# Nanobody variants against peptidase A2A

Target, peptidase A2A from the Terrabacteria group (possibly a single domain): MTSQRLYRCSRYGNLLVLKAAASSTSNTVRQFRLLVDTGSTYTVLRVNILEALGCDIQNPLRRIRTSAGGGIVEAPVVSVPWFNCLGERLENFPIVAYTLPATTFVDGLLGMDFLTPMQAVIYAKEGEIRIR

Starting nanobody: QVQLVESGGGLVQAGGSLRLSCAASGFTSSILASGWYRQAPGKQRELVAAISMDGETYYADFVKGRFTISRGNAKNTVYLQMNSLSVEDTAVYYCATGTSGINYYGGFDYWGQGTQVTVSS

The predicted pose of the binder on its target:
Amino acid sequence: MTSQRLYRCSRYGNLLVLKAAASSTSNTVRQFRLLVDTGSTYTVLRVNILEALGCDIQNPLRRIRTSAGGGIVEAPVVSVPWFNCLGERLENFPIVAYTLPATTFVDGLLGMDFLTPMQAVIYAKEGEIRIR
Amino acid sequence: QVQLVESGGGLVQAGGSLRLSCAASGFTSSILASGWYRQAPGKQRELVAAISMDGETYYADFVKGRFTISRGNAKNTVYLQMNSLSVEDTAVYYCATGTSGINYYGGFDYWGQGTQVTVSS
Repeated sequence: MTSQRLYRCSRYGNLLVLKAAASSTSNTVRQFRLLVDTGSTYTVLRVNILEALGCDIQNPLRRIRTSAGGGIVEAPVVSVPWFNCLGERLENFPIVAYTLPATTFVDGLLGMDFLTPMQAVIYAKEGEIRIR
Repeated sequence: QVQLVESGGGLVQAGGSLRLSCAASGFTSSILASGWYRQAPGKQRELVAAISMDGETYYADFVKGRFTISRGNAKNTVYLQMNSLSVEDTAVYYCATGTSGINYYGGFDYWGQGTQVTVSS
């Protein structure tokens, strides 16, 4: 019962960053870096990364309304064949496509839509995440 | 008063090397997450390399193993070793450091004034 899977994040000031991976529709794998973000309901990736994975941004699963630096925006949700983060592989995982500022040092956000089902416990001081 | 001072830029022949340095002062912490960005005329500023507080490094795809970011421990100094330079690397290079988490999408709080790197054929 006690989860024994503990993952260390990279620290950027008070920000926690970790690596994730997803498959393209052609079975190639791309790695990217996500900001651990309990303030985001959704897991988010840069539009250009999702396009490179073969996602069709113009014909999304759905669109959602979310807050961004300039107000509320509508963003497409697409899926990847699989998404791997924190040792968990999820099939057909929905991801919000968003254009992040060019000066951000991450490729996206890891949101509560992933963290909550994984029963994540975040140790902010140590920069560690325990799941299950 | 926080200051970031870049040095080491200049004119170099294609295939050559340069080492950029960034000295940070006025910070209370001796270990900072840092990054190097570049901006060529008419283009957006883009991340070249970053180093976390834990020493983990990241490089943009265009670096292709040619550049190495590193940190001088006790001096709050960050380096960018640039090898096998080509004309496409011509840009102003900016050091950035210190993250308070103010930027929602993750960004550095402090920036240097930049140092020009010019690669001639």

The site centres on two target segments, Ser10 to Gly13 and the loop from Pro101 to Asp107. They present the aromatic rings of Tyr12 and Phe105, flanked by polar groups and backbone available for hydrogen bonding. The starting binder meets them with its three CDR loops and part of its framework.

All structures and binding effects described here are computed, and none is an experimental measurement. Numbering is sequential along each chain, not by an antibody scheme. Each step is compared with the parent sequence, the best design up to that point.

## Step 1: M53H

M53H, in CDR2, comes out behind in the prediction and is dropped. Binder Met53 lies against target Arg11 and Gly13 and shares a backbone hydrogen bond with Arg11. The variant cannot be placed reliably, so a poor fit of the rigid histidine ring is only an inference.

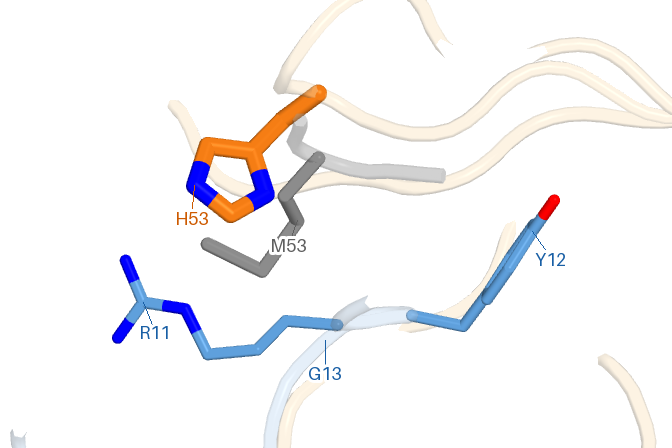
M53H beside target Arg11, Tyr12 and Gly13, with the old side chain gray, the new one orange and target residues blue. These views use one predicted model apiece and draw its polar contacts as dashes; the discussion ignores those that don't recur across predictions.

## Step 2: E56D and Y105V

With E56D in CDR2 and Y105V in CDR3, predicted affinity is higher, and both mutations enter the parent sequence. The binder's shorter Asp56 keeps the hydrogen bond to target Ser10 and now also packs against it. Binder Val105 retains the tyrosine's contacts with target Leu100 and Pro101 but loses Tyr98, Thr104 and Leu109. Neither mutation can be credited alone.

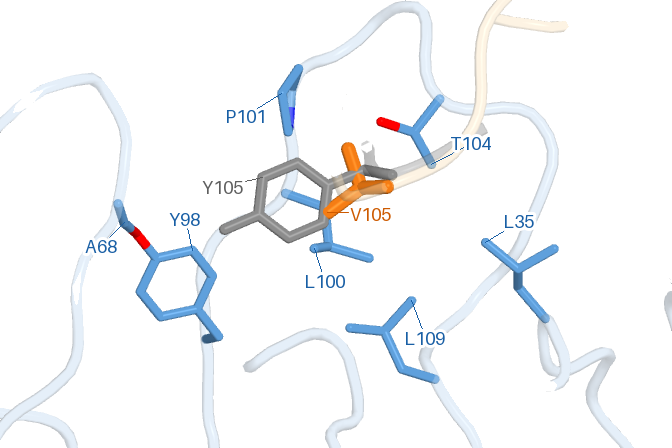
Y105V among target residues including Tyr98, Leu100 and Pro101.

## Step 3: T99S and G107F

The CDR3 pair T99S and G107F lowers predicted affinity and is not kept. Binder Ser99 still hydrogen-bonds to the backbone of target Tyr12 and Gly13 but, lacking threonine's methyl group, loses Leu15. Binder Gly107 only grazes the target, whereas phenylalanine reaches target Pro101 and Thr104, and binder Arg45 now meets target Thr103. Either mutation could outweigh this added packing.

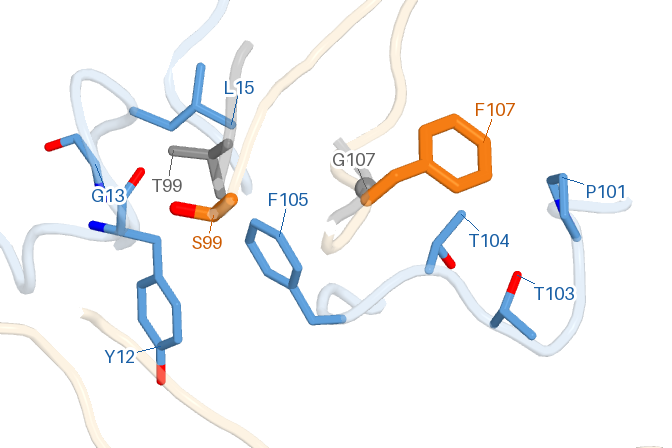
T99S and G107F with target residues including Tyr12, Leu15, Pro101 and Thr104.

## Step 4: M53E

M53E leaves predicted affinity about the same, so methionine stays. Glutamate preserves the backbone bond to target Arg11 and trades methionine's packing for a hydrogen bond to the target's Gly13 backbone. Binder Asp54 loses its salt bridge to target Arg11. Gains and losses may cancel.

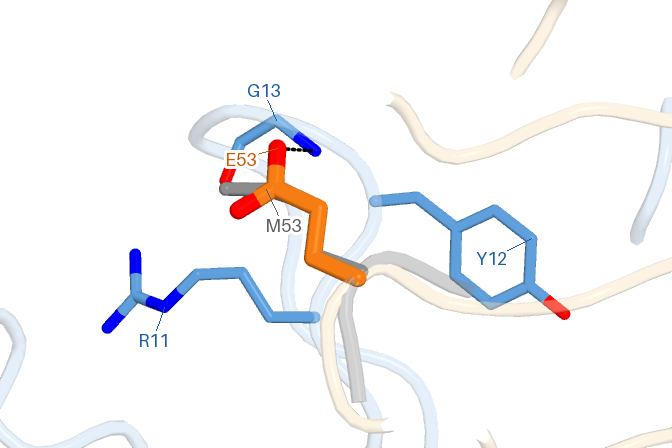
M53E beside target Arg11, Tyr12 and Gly13.

## Step 5: F108L

F108L, in CDR3, falls far behind in the prediction and is discarded. Binder Phe108 contacts the target's Tyr12 and Phe105. The variant has no dependable modelled pose, but the smaller, nonplanar leucine plausibly fits this aromatic cluster less well.

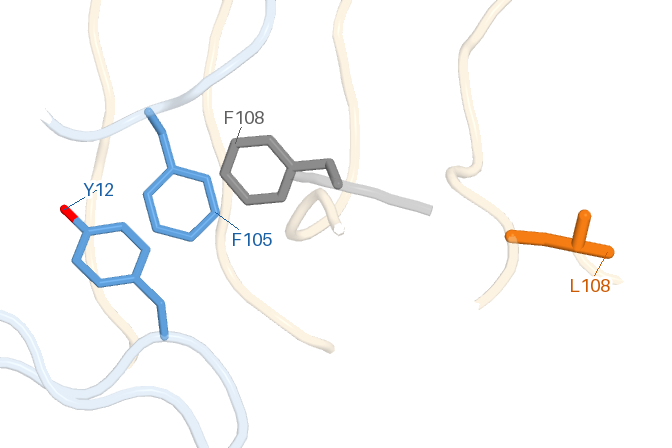
F108L, laid onto the parent's pose, with target Tyr12 and Phe105.

## Step 6: V105S

V105S comes out about level in the prediction, and valine is retained. Binder Val105 rests on target Leu100 and Pro101, while serine only brushes Pro101 and Thr104. Valine's nonpolar contacts therefore seem to contribute little in this pose.

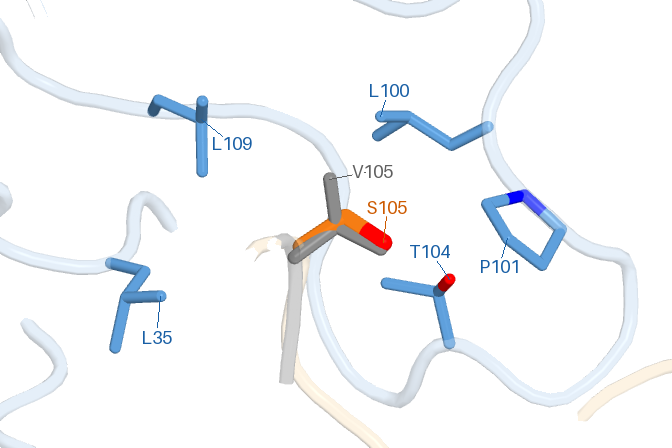
V105S near target Leu100, Pro101 and Thr104.

## Step 7: A50F

Predicted affinity is far lower with A50F, so CDR2 keeps its alanine. The methyl group of binder Ala50 sits directly against target Tyr12. A phenyl ring probably finds no room there, although the variant's placement is too uncertain to confirm a clash.

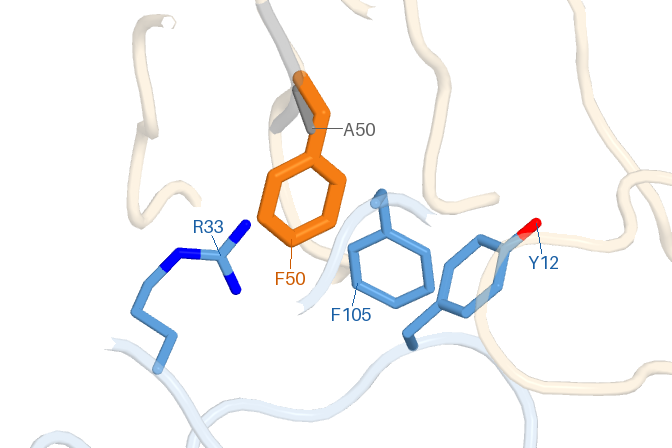
A50F with target Tyr12, Arg33 and Phe105.

## Step 8: S52E

S52E, also in CDR2, comes out far behind in the prediction and is set aside. Binder Ser52 fits against target Ser10 and Tyr12. No reliable pose emerges for glutamate, whose length and charge may be hard to accommodate so close to the target strand.

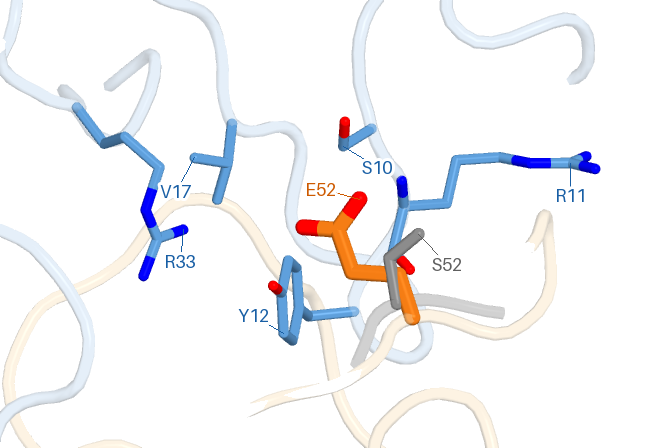
S52E, laid onto the parent's pose, near target Ser10, Arg11 and Tyr12.

## Step 9: I51L

I51L, in CDR2, comes out ahead in the prediction and joins the parent sequence. Both isomers make only marginal contact with target Tyr12, so the contacts do not explain the gain. Moving the side-chain branch away from the backbone might alter how CDR2 sits.

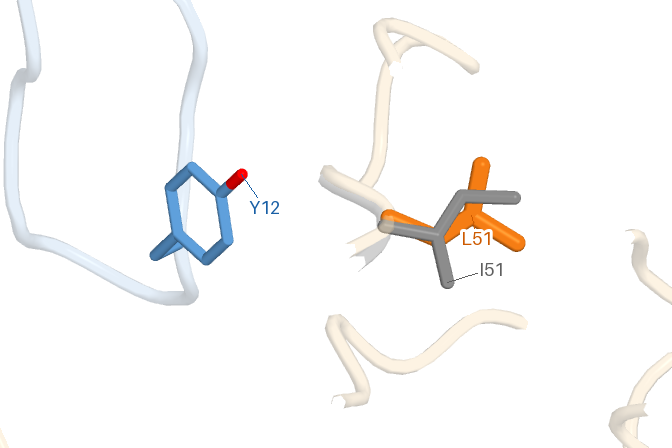
I51L beside target Tyr12.

## Step 10: G107S

Predicted affinity is essentially unchanged by G107S, and glycine remains. Binder Gly107 skims target Phe105, and serine adds only glancing contact with Thr103 and Thr104 on the same target loop. A small side chain appears tolerated here without offering much.

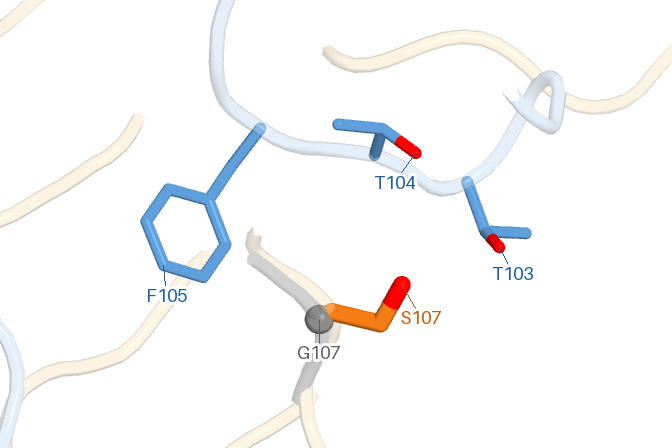
G107S near target Thr103, Thr104 and Phe105.

## Step 11: Y58F and V105R

Together, Y58F in CDR2 and V105R in CDR3 give far lower predicted affinity, and neither is kept. In the parent, binder Tyr58 lies against target Arg33, and binder Val105 against target Leu100 and Pro101. The variant's pose is uncertain. The cause could be the missing hydroxyl, a long charged side chain beside a nonpolar patch, or both.

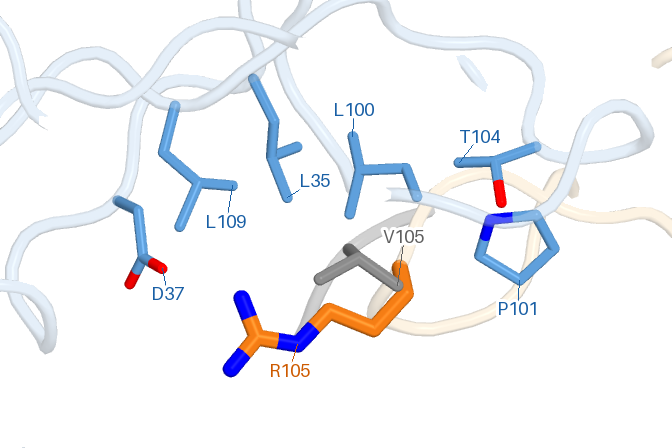
V105R among target residues including Leu35, Leu100 and Pro101.

## Step 12: V105L

V105L raises predicted affinity and is carried forward. Leucine keeps valine's contact with target Pro101, gives up Leu100, and hydrogen-bonds through its backbone to target Thr103.

The pose also shifts. In the binder's framework, Glu46 now meets target Ala102, while binder Leu47 forms a backbone hydrogen bond with that alanine and touches target Thr103. Binder Ser52 leaves target Ser10, and binder Asp54 loses its packing and salt bridge with target Arg11. Closer engagement of the target loop may outweigh these losses.

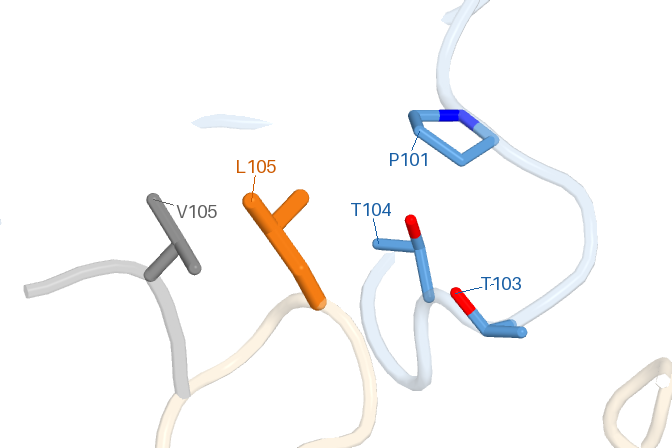
V105L with target Pro101, Thr103 and Thr104, the old binder laid onto the new pose.

## Step 13: L105H

With L105H, predicted affinity is lower, so leucine stays. Histidine loses the contact with target Pro101 and the bond to Thr103, and merely grazes target Leu35, Thr104 and Val106. The pose moves, undoing the framework contacts from step 12. Gains in CDR2, including a salt bridge from binder Asp54 to target Arg8, apparently do not compensate.

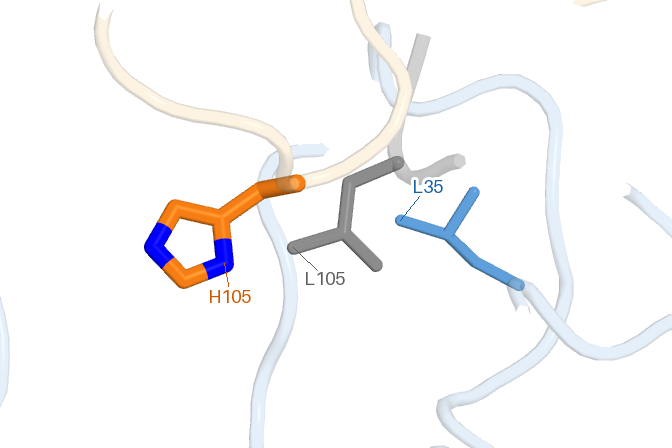
L105H near target Leu35, the old binder laid onto the new pose.

## Step 14: L51I

L51I, which restores the starting residue, comes out far behind in the prediction and is dropped. Either side chain scarcely reaches target Tyr12, yet the pose changes. Binder Asp54 regains its salt bridge to target Arg11, while the framework contacts from step 12 disappear. Together with step 9, this suggests that binder Leu51 acts indirectly.

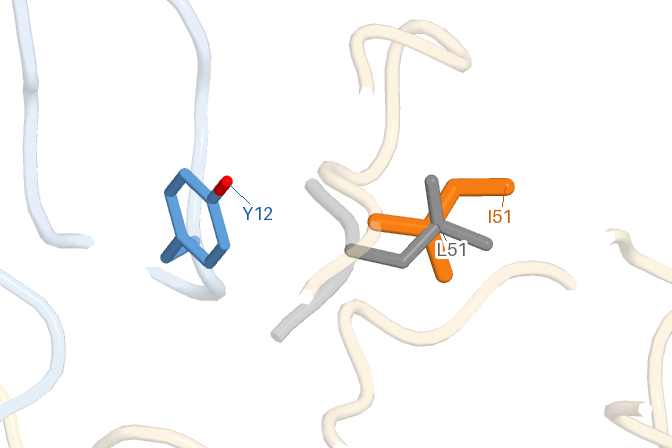
L51I beside target Tyr12.

## Step 15: D56S and F108W

Combining D56S and F108W makes predicted affinity far lower, and the parent sequence stands. Binder Ser56 keeps the hydrogen bond to target Ser10 but loses aspartate's packing there and its salt bridge to target Arg33. Binder Trp108 touches target Tyr12 as well as Phe105, but the pose shifts and the framework contacts from step 12 are lost. The effects of removing charge and adding bulk cannot be separated.

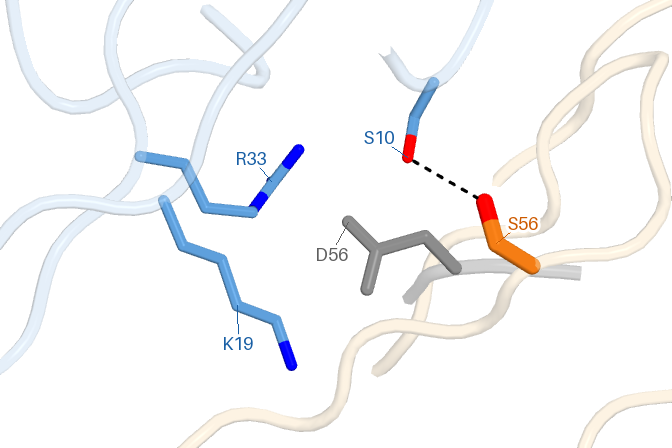
D56S with target Ser10, Lys19 and Arg33.

## Step 16: Y58L and L105S

The variant carrying Y58L and L105S finishes far behind in the prediction and is not adopted. In the current parent, binder Tyr58 contacts target Arg33, Phe105, Val106 and Asp107, and hydrogen-bonds to Arg46, Asp107 and the Val106 backbone. Leucine retains only the Arg33 contact. Binder Ser105 loses target Pro101 and Thr103, and the framework contacts from step 12 vanish as the pose moves. Losing the tyrosine's network is a plausible cause, but it is not isolated.

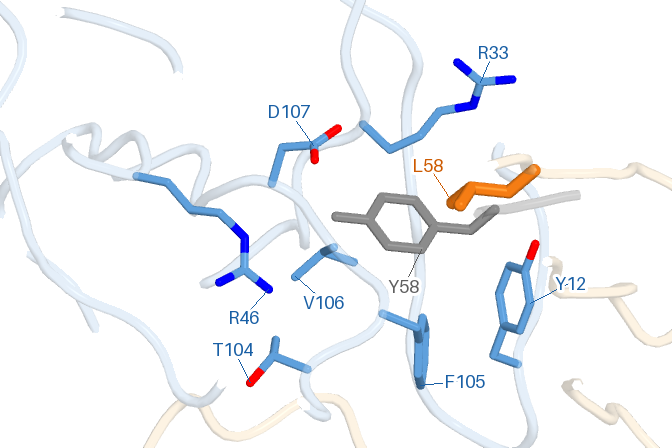
Y58L among target residues including Arg33, Arg46, Val106 and Asp107.

## Step 17: Y104K

Y104K, in CDR3, has lower predicted affinity, and tyrosine is retained. Binder Tyr104 lies against target Leu35, Thr104, Val106 and Leu109 and pairs its backbone with target Phe105. Lysine makes only faint contact with target Leu35 and Asp37, and the shifted pose again lacks the framework contacts from step 12. This largely nonpolar patch probably suits a ring better than a flexible, charged chain.

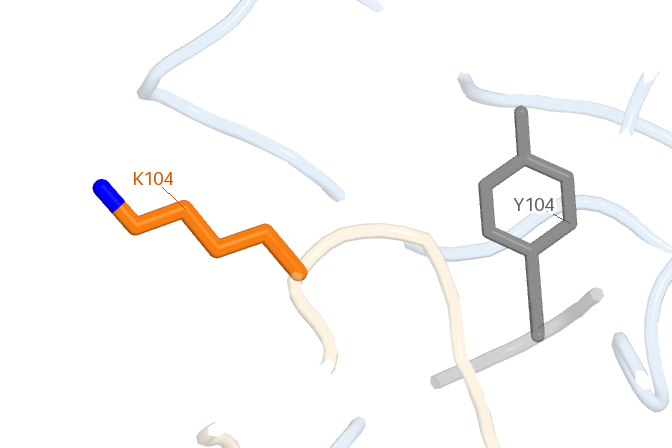
Y104K, the old binder laid onto the new pose, with no target residue close enough to draw.

## The final design and what the target favors

The best design comes from step 12, carries I51L, E56D and Y105L, and is far ahead of the start in the prediction, with a confidently modelled interface.

Final nanobody: QVQLVESGGGLVQAGGSLRLSCAASGFTSSILASGWYRQAPGKQRELVAALSMDGDTYYADFVKGRFTISRGNAKNTVYLQMNSLSVEDTAVYYCATGTSGINYLGGFDYWGQGTQVTVSS

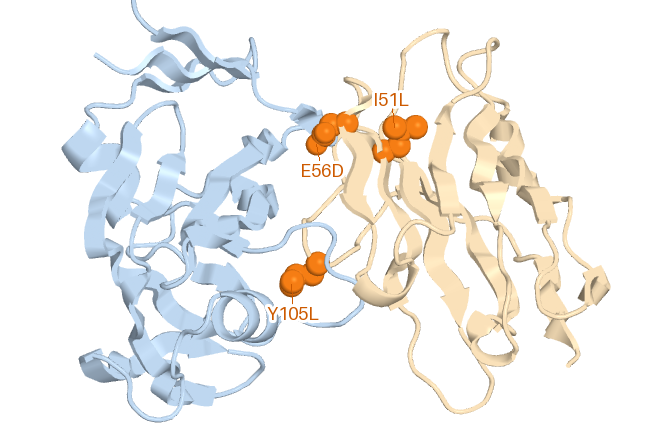
The final complex, with the target pale blue, the binder pale orange and side chains that differ from the start as orange spheres.

Around target Tyr12 and Phe105, the predictions favor small residues at binder positions 50 and 52 and phenylalanine at 108. Binder Met53 pairs with the target backbone nearby, where glutamate does about as well and histidine worse. The favored design also has binder Asp56 facing target Arg33 and binder Tyr58 bonding to target Arg46 and Asp107, although the evidence for both comes from paired mutations.

Along the target loop, the predictions favor binder Tyr104 on the nonpolar patch and binder Leu105 against target Pro101, in a pose that brings framework Glu46 and Leu47 onto target Ala102. They also prefer leucine at binder position 51 despite its minimal contact. They argue against bulk at binder position 50, a long acidic chain at 52, lysine at 104, histidine at 105 and leucine at 108.